# Fitting a minibinder to a Granulibacter outer membrane protein

The surface covered by the binder centres on the edge of a β-sheet in an outer membrane protein from Granulibacter bethesdensis. This edge offers backbone hydrogen bonds and aromatic side chains, with a helix and a loop nearby.

Target sequence: MQTMTRVDRNGFDRTGRFRSFGQRMAGILSVAGLLLLTACFHHPAQNYFIFFAPDASQPKADSLPILKVAVTYAKDHPDQNIIVVGYTDPVGSAKDNHDLSEERADTIRKDLIKAGIPQARITARGHGQTQPEWNNQESRRVEIRFEHP

Starting minibinder, 85 residues: PAKLRLLIIDVEEVKDVLKELGLPLLAAAEKVVLVLREEGGTPNIFFIFYDKDGKPFAAYTITEEQYEAIKNKAKNIEVIEKEVN

Computed backbone of the complex, before any changes:
Amino acid sequence: MQTMTRVDRNGFDRTGRFRSFGQRMAGILSVAGLLLLTACFHHPAQNYFIFFAPDASQPKADSLPILKVAVTYAKDHPDQNIIVVGYTDPVGSAKDNHDLSEERADTIRKDLIKAGIPQARITARGHGQTQPEWNNQESRRVEIRFEHP
Amino acid sequence: PAKLRLLIIDVEEVKDVLKELGLPLLAAAEKVVLVLREEGGTPNIFFIFYDKDGKPFAAYTITEEQYEAIKNKAKNIEVIEKEVN
């Protein structure tokens, strides 16, 4: 099935590259780089993404429902350990980005603990900035990764 | 080289199948994007929510079975393919 809806309205050209023109929503569909990395070699049992505004260490309000979903999943799978990894976009120094990514991961770790997840199940760390192919909006995130038992 | 496939779908087309599958539907969502990466072994498939301002705010992994169910329900899918080299 050929499944193209209206390519020109969505701001993409025929090569799949996003272009910023007038009424088009620049950057909205640059998700591709976000999800390519190491995930294909390490398949978590489940992975949830929570996104952040620039320089923020608290999650976007619209992400909070997915945090509740992750808590429910954690309670339903008590034998799975949880790895919380923070990321930043590449803007700024590597040290500041590492520190911010640590803060983001710690914020989510604390939220999981407040929701009743035992601290012993949770390992949290900052990764710092992501690889350059990632969109800045997509790079500003925390991943809540559940390990297979 | 691996290929990345993105399926861009209006959330209204898939909200009922998400409910049937027991998958979260987030109220702020305007568009959803299915991201499939195929490179040996089990593919990673992500379901990403975008708000009305075109900003991502949540994502989660789904199974191939869930991916196929969602894809088969959507009628108006914009497909983007990229090489990762």

All structures and outcomes here come from computation, and no affinity has been measured.

At the start, the binder's fourth strand pairs with the target, Ala59 opposite target Phe49 and Thr61 opposite target Asn47. Substitutions are always in the binder. Each mutant is built from, and compared with, the parent sequence, meaning the best design so far.

## The binder's sheet and flanking loops

Is binding diminished in the Tyr50→Trp/Pro56→His mutant? Yes, predicted binding is greatly diminished. In the parent, binder Tyr50 rests on target Ile28 and hydrogen-bonds to target Glu138, while binder Pro56 nestles against target Phe51, Gln137 and Glu138. The mutant cannot be placed reliably. Losing the hydroxyl or crowding the proline's niche could each be responsible.

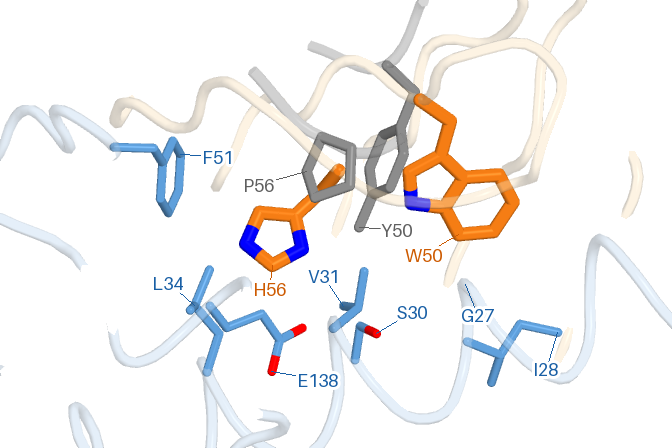
Tyr50→Trp/Pro56→His near target Ile28, Phe51 and Glu138, with old side chains gray, new ones orange and target residues blue. Dashes in these pictures mark polar contacts in a single prediction; some don't hold up in repeat predictions, and the text doesn't count them.

What happens to binding if we go with Asn44→Trp/Lys82→Leu? It is predicted to get much weaker. Binder Asn44, in a loop, only grazes target Cys40, and binder Lys82, in the fifth strand, has no steady partner. Both become more hydrophobic, but such sparse contacts do not explain why no dependable complex emerges.

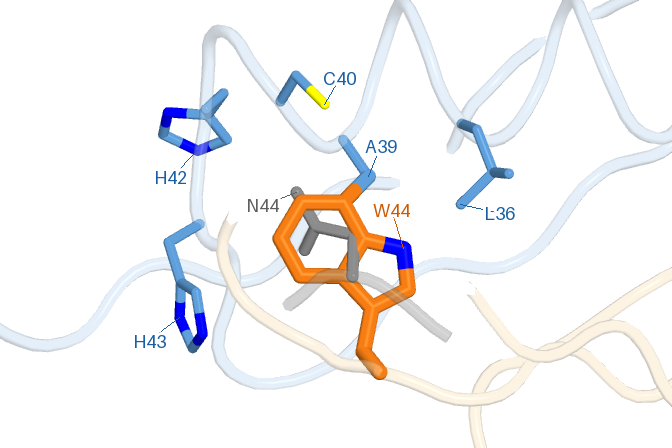
Asn44→Trp with target Cys40, His42 and His43.

What is the net effect of altering the parent sequence to Asn44→Ser/Lys52→Ile/Phe57→Asn? A net loss in predicted binding. In the binder's fourth strand, Asn57 keeps phenylalanine's contact with target Asp62 and the backbone hydrogen bond to target Ser63, yet the binder sits differently. Its Ser44 and Ile52 make no lasting contact. The aromatic ring may help set the orientation, though its effect is not isolated.

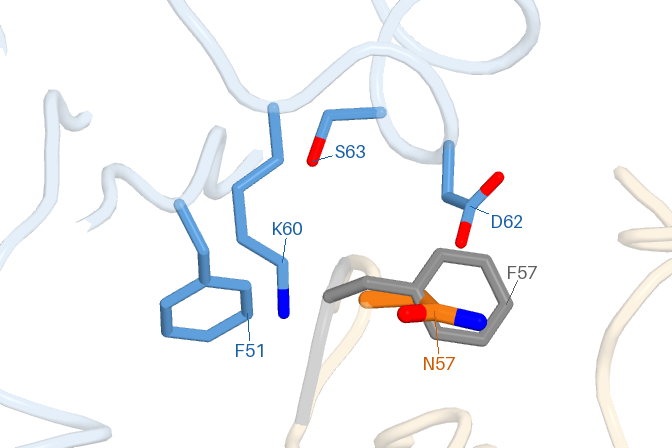
Phe57→Asn near target Asp62 and Ser63, with the old binder laid onto the new pose.

A basic question: what does Val35→Met/Arg37→Ala/Asn76→Ile do to affinity? It sharply reduces predicted affinity, leaving no trustworthy arrangement. Of these binder positions, only Arg37 in the second strand touches the target in the parent, at Leu36. Alanine probably cannot reach that far, but the other substitutions could also disturb the binder's fold.

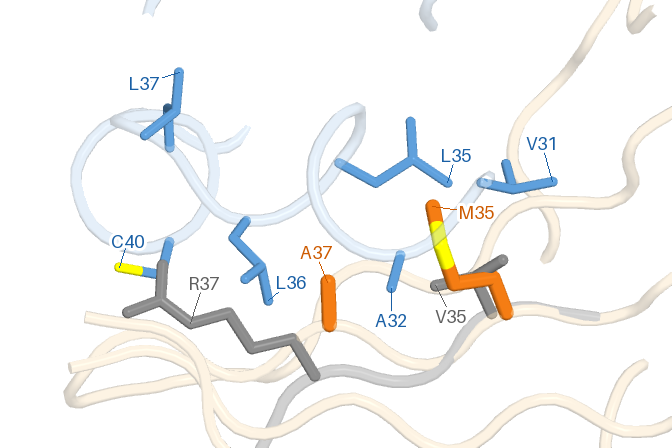
Val35→Met/Arg37→Ala laid onto the earlier pose, near target Leu35 and Leu36.

Does the Arg37→Met/Asp53→Met mutant bind less well? Yes, its computed binding is diminished. Binder Met37 loses the contact with target Leu36, binder loop position 53 stays unengaged, and the binder adopts another orientation. A long side chain may not be enough to replace arginine, although removing the aspartate could matter too.

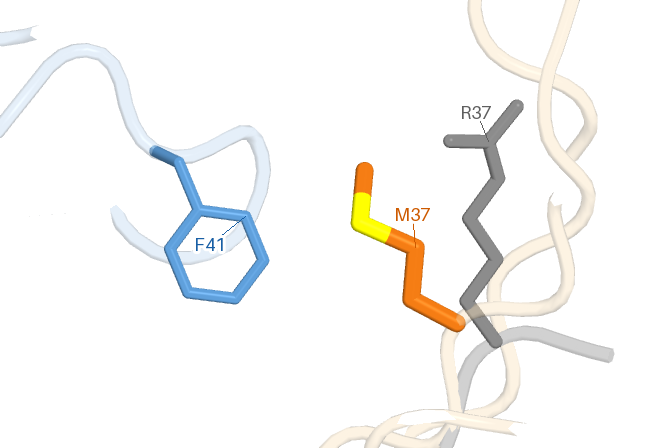
Arg37→Met with target Phe41, the old binder laid onto the new pose.

What happens with Thr42→Ser/Glu78→Met? Modelled binding gets far weaker, and the binder's placement becomes uncertain. In the parent, binder loop residue Thr42 has no regular partner and binder Glu78, in the fifth strand, just brushes target Val7. These contacts leave the loss unexplained.

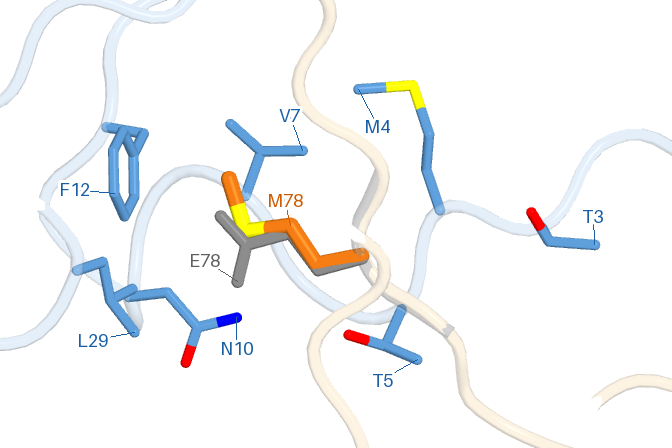
Glu78→Met laid onto the earlier pose, near target Thr5 and Val7.

## The strand alongside the target's sheet

What is the net effect of Phe57→Arg/Ile77→Val? A large loss in predicted binding. Binder Phe57 lies against target Asp62, while binder Ile77 is an unengaged loop residue. Arginine might seem a natural partner for aspartate, but no convincing complex forms. Any charge attraction may fail to repay the loss of the flat ring.

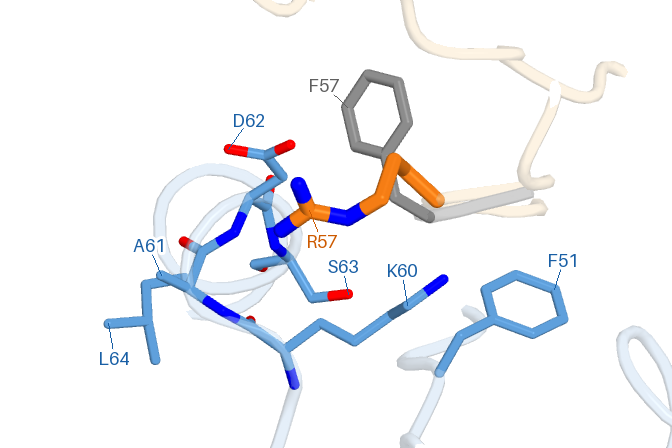
Phe57→Arg laid onto the earlier pose, near target Lys60, Asp62 and Ser63.

What does Arg37→Leu/Pro56→Ile/Ala59→Val do to affinity? It greatly reduces the expected affinity. All three binder positions touch the target in the parent: Arg37 at Leu36, Pro56 around Phe51, and Ala59 at Phe49. The mutant has no reliable placement. Branched side chains at 56 and 59 may crowd the strand pairing, but the blame cannot be divided.

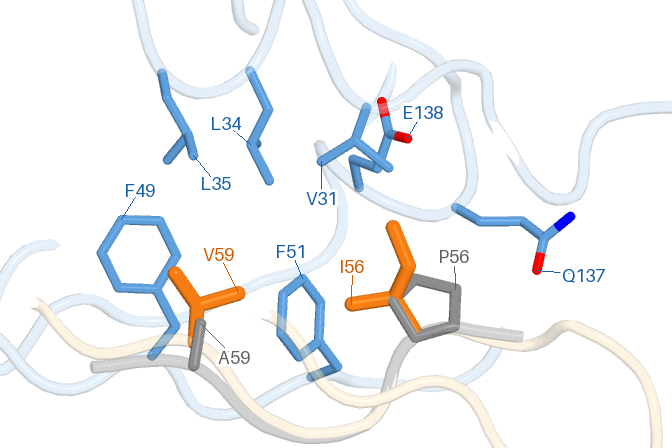
Pro56→Ile/Ala59→Val laid onto the earlier pose, near target Phe49, Phe51 and Glu138.

Is binding diminished in the Ala59→Gly/Tyr60→Gln mutant? No, predicted binding is greatly enhanced, and this becomes the parent sequence. Binder Gly59 gives up alanine's packing against target Phe49 but keeps their backbone hydrogen bond. Binder Gln60 still lies against target Tyr48, without tyrosine's reach to target Ile66.

As the binder shifts, its Ile48 meets target Phe49 and Phe51, its Tyr50 settles against target Glu138, and its Lys55 draws back from target Gln137. Less bulk on the paired strand plausibly lets the neighbouring strand reach the target's rings. The credit belongs to the two substitutions together.

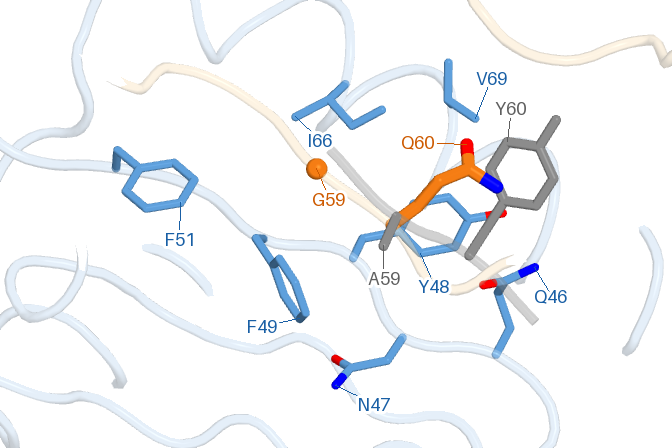
Ala59→Gly/Tyr60→Gln with target Tyr48, Phe49 and Ile66.

## Side chains around the strand pairing

What happens to binding if we go with Phe47→Arg/Asp51→Thr? Very little: the prediction is roughly unchanged, and the parent stays. In the binder's third strand, Phe47 only skims target Phe49, whereas Arg47 lies along target Phe49 and Trp134 and forms a salt bridge with target Glu133. Binder Thr51 removes a negative charge near target Asp62. However, binder Phe46 and Ile48 leave target Phe49, and binder Pro24 leaves target Ile66, so gains and losses may cancel.

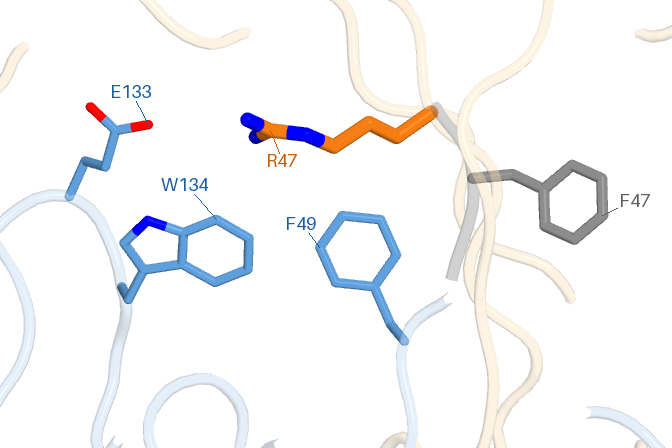
Phe47→Arg with target Phe49, Glu133 and Trp134.

What is the net effect of changing the parent sequence by Lys55→Asp/Phe57→Trp? A net loss in computed binding. Binder Trp57 keeps the old contacts, reaches target Lys60 and adds a backbone hydrogen bond with target Phe51. Binder position 55 remains marginal, and binder Gly54 loses its backbone hydrogen bond to target Gln137. That loss may contribute, and added contacts at one residue evidently do not guarantee a better interface.

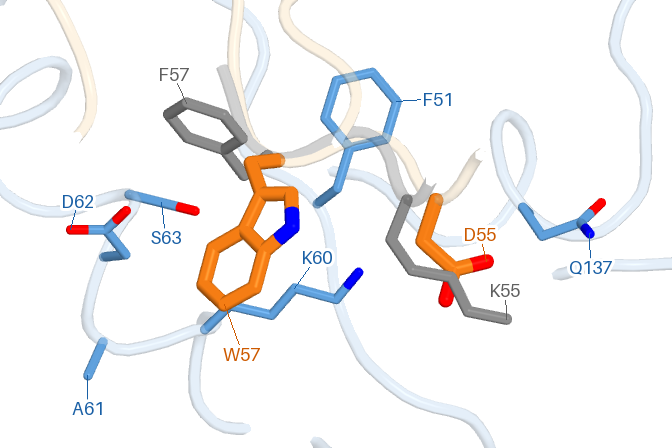
Lys55→Asp/Phe57→Trp with target Phe51, Lys60, Asp62 and Gln137.

Put simply, what does Phe46→Leu/Ile80→Phe/Glu81→Met do to affinity? It reduces predicted affinity severely. Binder Leu46 keeps target Phe49 but exchanges target Trp134 for Leu35. In the binder's fifth strand, Phe80 extends from target Met4 to Arg6 and Leu29, and binder Met81 pairs with the backbone of target Thr5. Meanwhile, binder Ile48 leaves target Phe51. Contacts near the target's N-terminus seem a poor trade for aromatic packing.

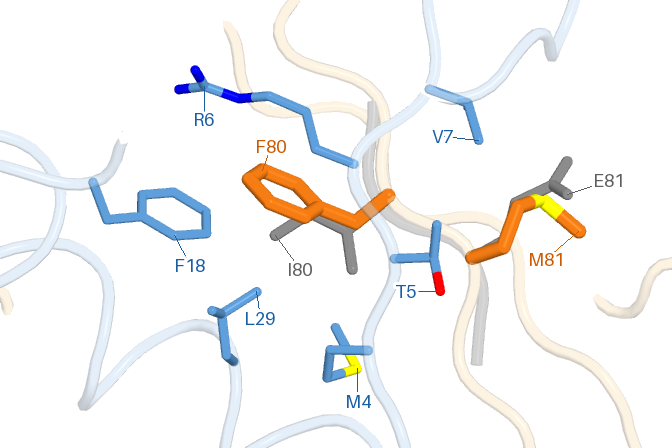
Ile80→Phe/Glu81→Met near target Met4, Thr5 and Arg6, with the old binder laid onto the new pose.

Is binding diminished in the Gly40→Pro/Phe47→Arg mutant? No, it is predicted to be about the same, and the parent is kept. Binder loop position 40 is unengaged before and after. Binder Arg47 again meets target Phe49 and Trp134 and bridges to target Glu133, while binder Phe46 and Ile48 again leave target Phe49. This looks like another even exchange.

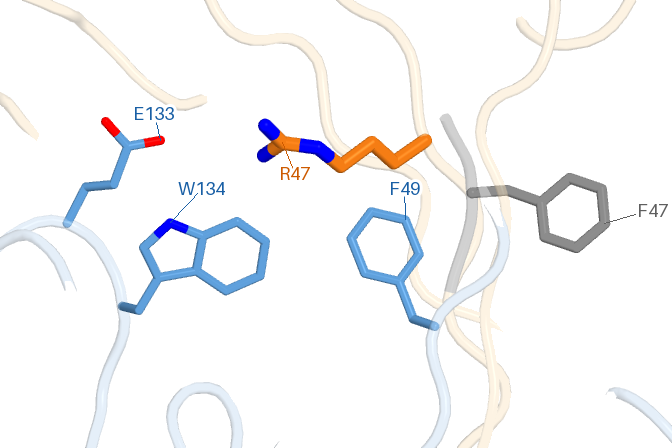
Phe47→Arg beside target Phe49, Glu133 and Trp134.

## The target's sheet edge and neighbouring helix

What happens if we make Lys3→Gln/Pro24→Gly/Gly59→Phe? Predicted binding gets much weaker, with no credible bound arrangement. In the parent, binder Lys3 is free, binder Pro24 touches Ile66 on the target helix, and binder Gly59 hydrogen-bonds with target Phe49. A ring at 59 could obstruct the close approach, while glycine at 24 could loosen its loop.

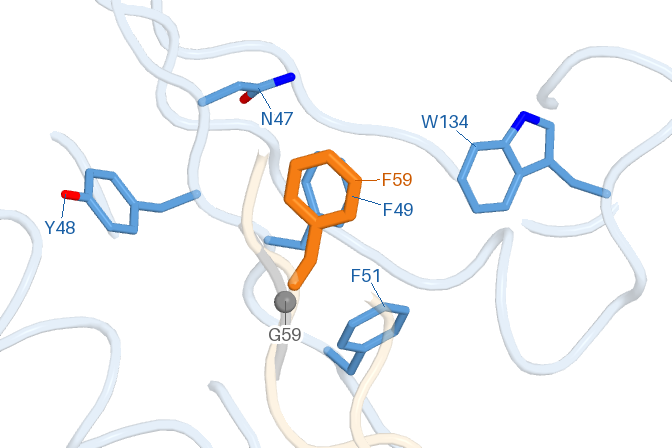
Gly59→Phe laid onto the earlier pose, near target Phe49, Phe51 and Trp134.

What is the net effect of Arg5→Tyr/Phe46→Ile/Lys82→Tyr? A large loss in modelled binding. Binder Tyr5 gains contact with target Val31, and binder position 82 moves from target Met4 to Arg9. Binder Ile46 retains target Phe49 and Trp134, but binder Ile48 and Pro24 lose target Phe49 and Ile66, respectively. Those same losses are tolerated in other mutants, so the contacts do not readily explain this result.

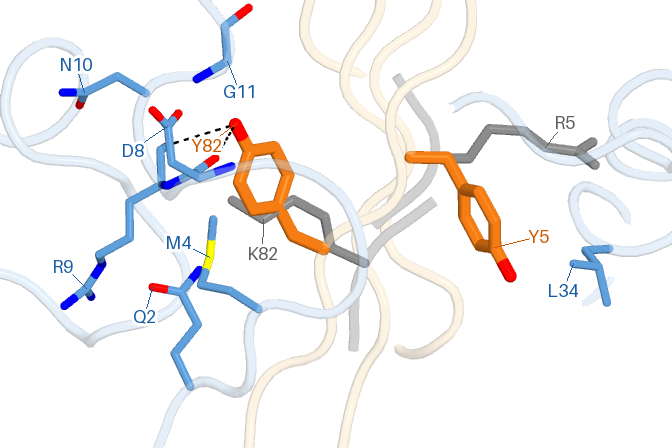
Arg5→Tyr/Lys82→Tyr near target Met4 and Arg9, with the old binder laid onto the new pose.

What does Ala2→Asn/Ala28→His/Gly59→Leu do to affinity? It lowers the expected affinity greatly. Binder Leu59 loses the backbone hydrogen bond with target Phe49 and, in a different orientation, lies against target Asp62 and Ile66. Binder His28 loses alanine's contact with target Asp62, while binder position 2 stays unengaged. Bulk at 59 again seems at odds with strand pairing, though histidine may share responsibility.

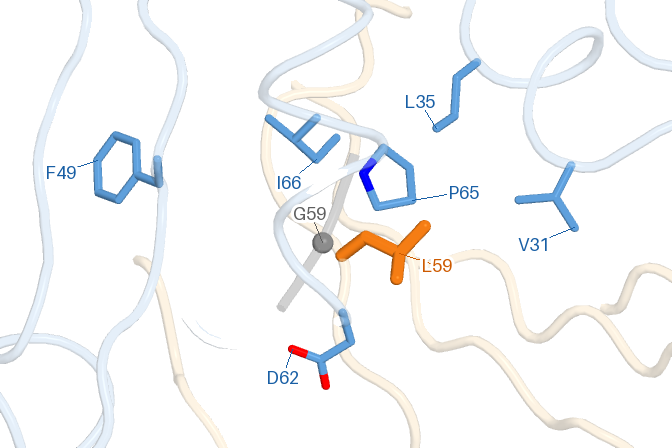
Gly59→Leu with target Phe49, Asp62 and Ile66.

## The binder's sheet face and rim

Is binding diminished in the Thr42→Ser/Phe47→Arg/Asp51→Thr mutant? No, predicted binding is enhanced, and this becomes the parent sequence. Binder Ser42 gives up threonine's contact with target His43. Binder Arg47 rests against target Phe49, which phenylalanine only grazes, and binder Thr51 removes the like charge near target Asp62. The binder shifts so that its Leu4, Leu6 and Val33 gather around target Trp134, a suitable hydrophobic setting for an indole ring.

Phe47→Arg/Asp51→Thr alone is neutral, so Thr42→Ser makes the difference in this background, perhaps by letting the binder resettle. It is no general remedy, since it also appears in the much poorer Thr42→Ser/Glu78→Met mutant.

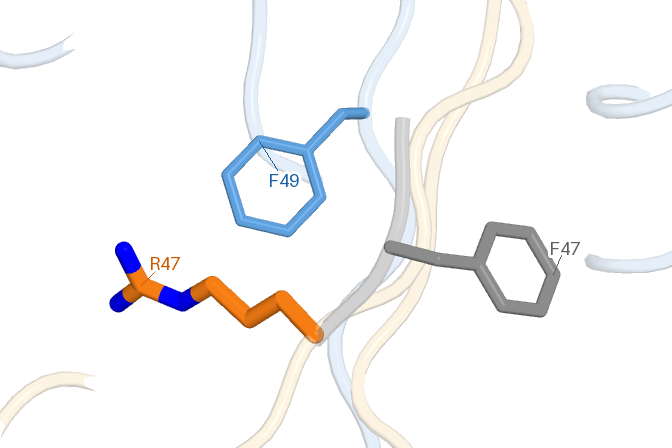
Phe47→Arg with target Phe49, the old binder laid onto the new pose.

What happens to binding if we go with Leu6→Val/Val79→Trp? It is predicted to stay roughly unchanged, and the parent is retained. In the binder's first strand, the shorter Val6 hardly reaches target Trp134, and binder Leu4 also loses that ring. Binder position 79 has no steady partner either way. Some thinning of this packing appears tolerable.

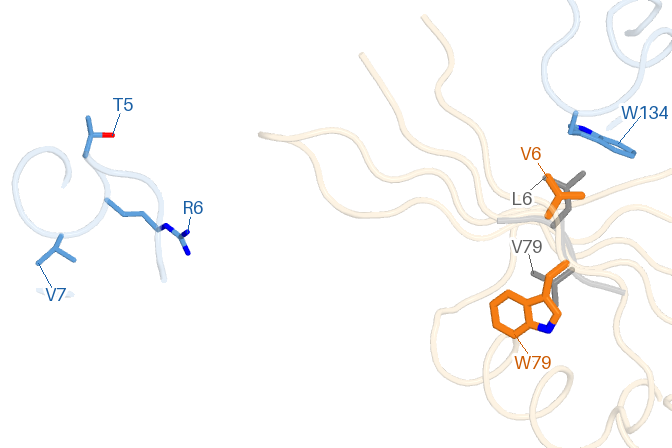
Leu6→Val/Val79→Trp with target Thr5, Val7 and Trp134.

What is the net effect of Glu38→Arg/Ser42→Ala/Ala74→Ser? Essentially none on computed binding, so the parent stays. None of these binder positions holds the target before or after. Binder Thr61 loses some hydrogen bonding to target Gln46 and Asn47, and its packing against the latter, at little apparent cost.

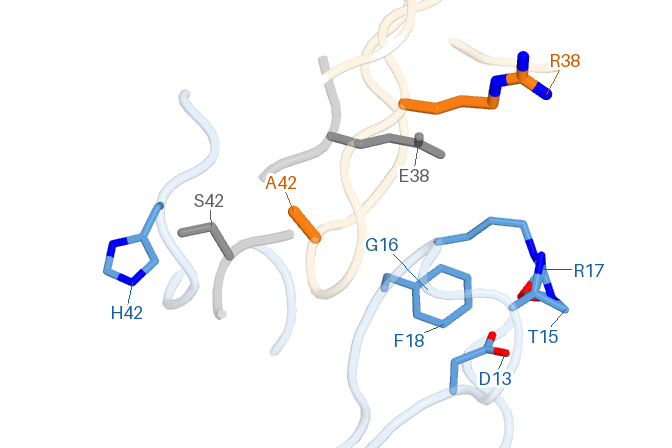
Glu38→Arg/Ser42→Ala with target Asp13, Arg17 and His42.

## The interface as a whole

The best design carries Thr42→Ser/Phe47→Arg/Asp51→Thr/Ala59→Gly/Tyr60→Gln and is predicted to bind far better than the start, with a confidently modelled interface.

Its sequence: PAKLRLLIIDVEEVKDVLKELGLPLLAAAEKVVLVLREEGGSPNIFRIFYTKDGKPFAGQTITEEQYEAIKNKAKNIEVIEKEVN

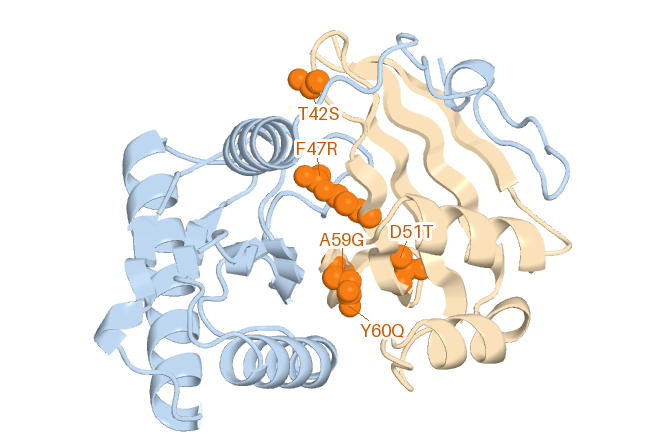
The whole final complex, with the target pale blue, the binder pale orange and side chains that differ from the start as orange spheres.

The predictions favor a binder strand paired closely with the target's sheet edge, with Gly59 opposite target Phe49 and Thr61 opposite target Asn47. The large gain comes from glycine at binder position 59 together with glutamine at 60, against target Tyr48. Every mutant with valine, leucine or phenylalanine at 59 fares far worse, although each carries other substitutions.

They also favor covering the target's aromatic residues. Binder Pro56 and the binder's own Phe49 both meet target Phe51 and Trp134, the long side chain of binder Arg47 lies on target Phe49, and aliphatic residues at binder positions 4, 6, 33 and 35 surround target Trp134. Around this core, complementary charges appear to suit the target: binder Arg37 pairs with target Glu133, binder Lys52 pairs with target Asp62, and binder position 51 is neutral.

On the evidence of combined substitutions, the predictions favor keeping the binder's compact Pro56, aromatic Phe46 and Phe57, and basic Arg37. They argue against adding bulk at position 59 or trading the aromatic core for contacts near the target's N-terminus.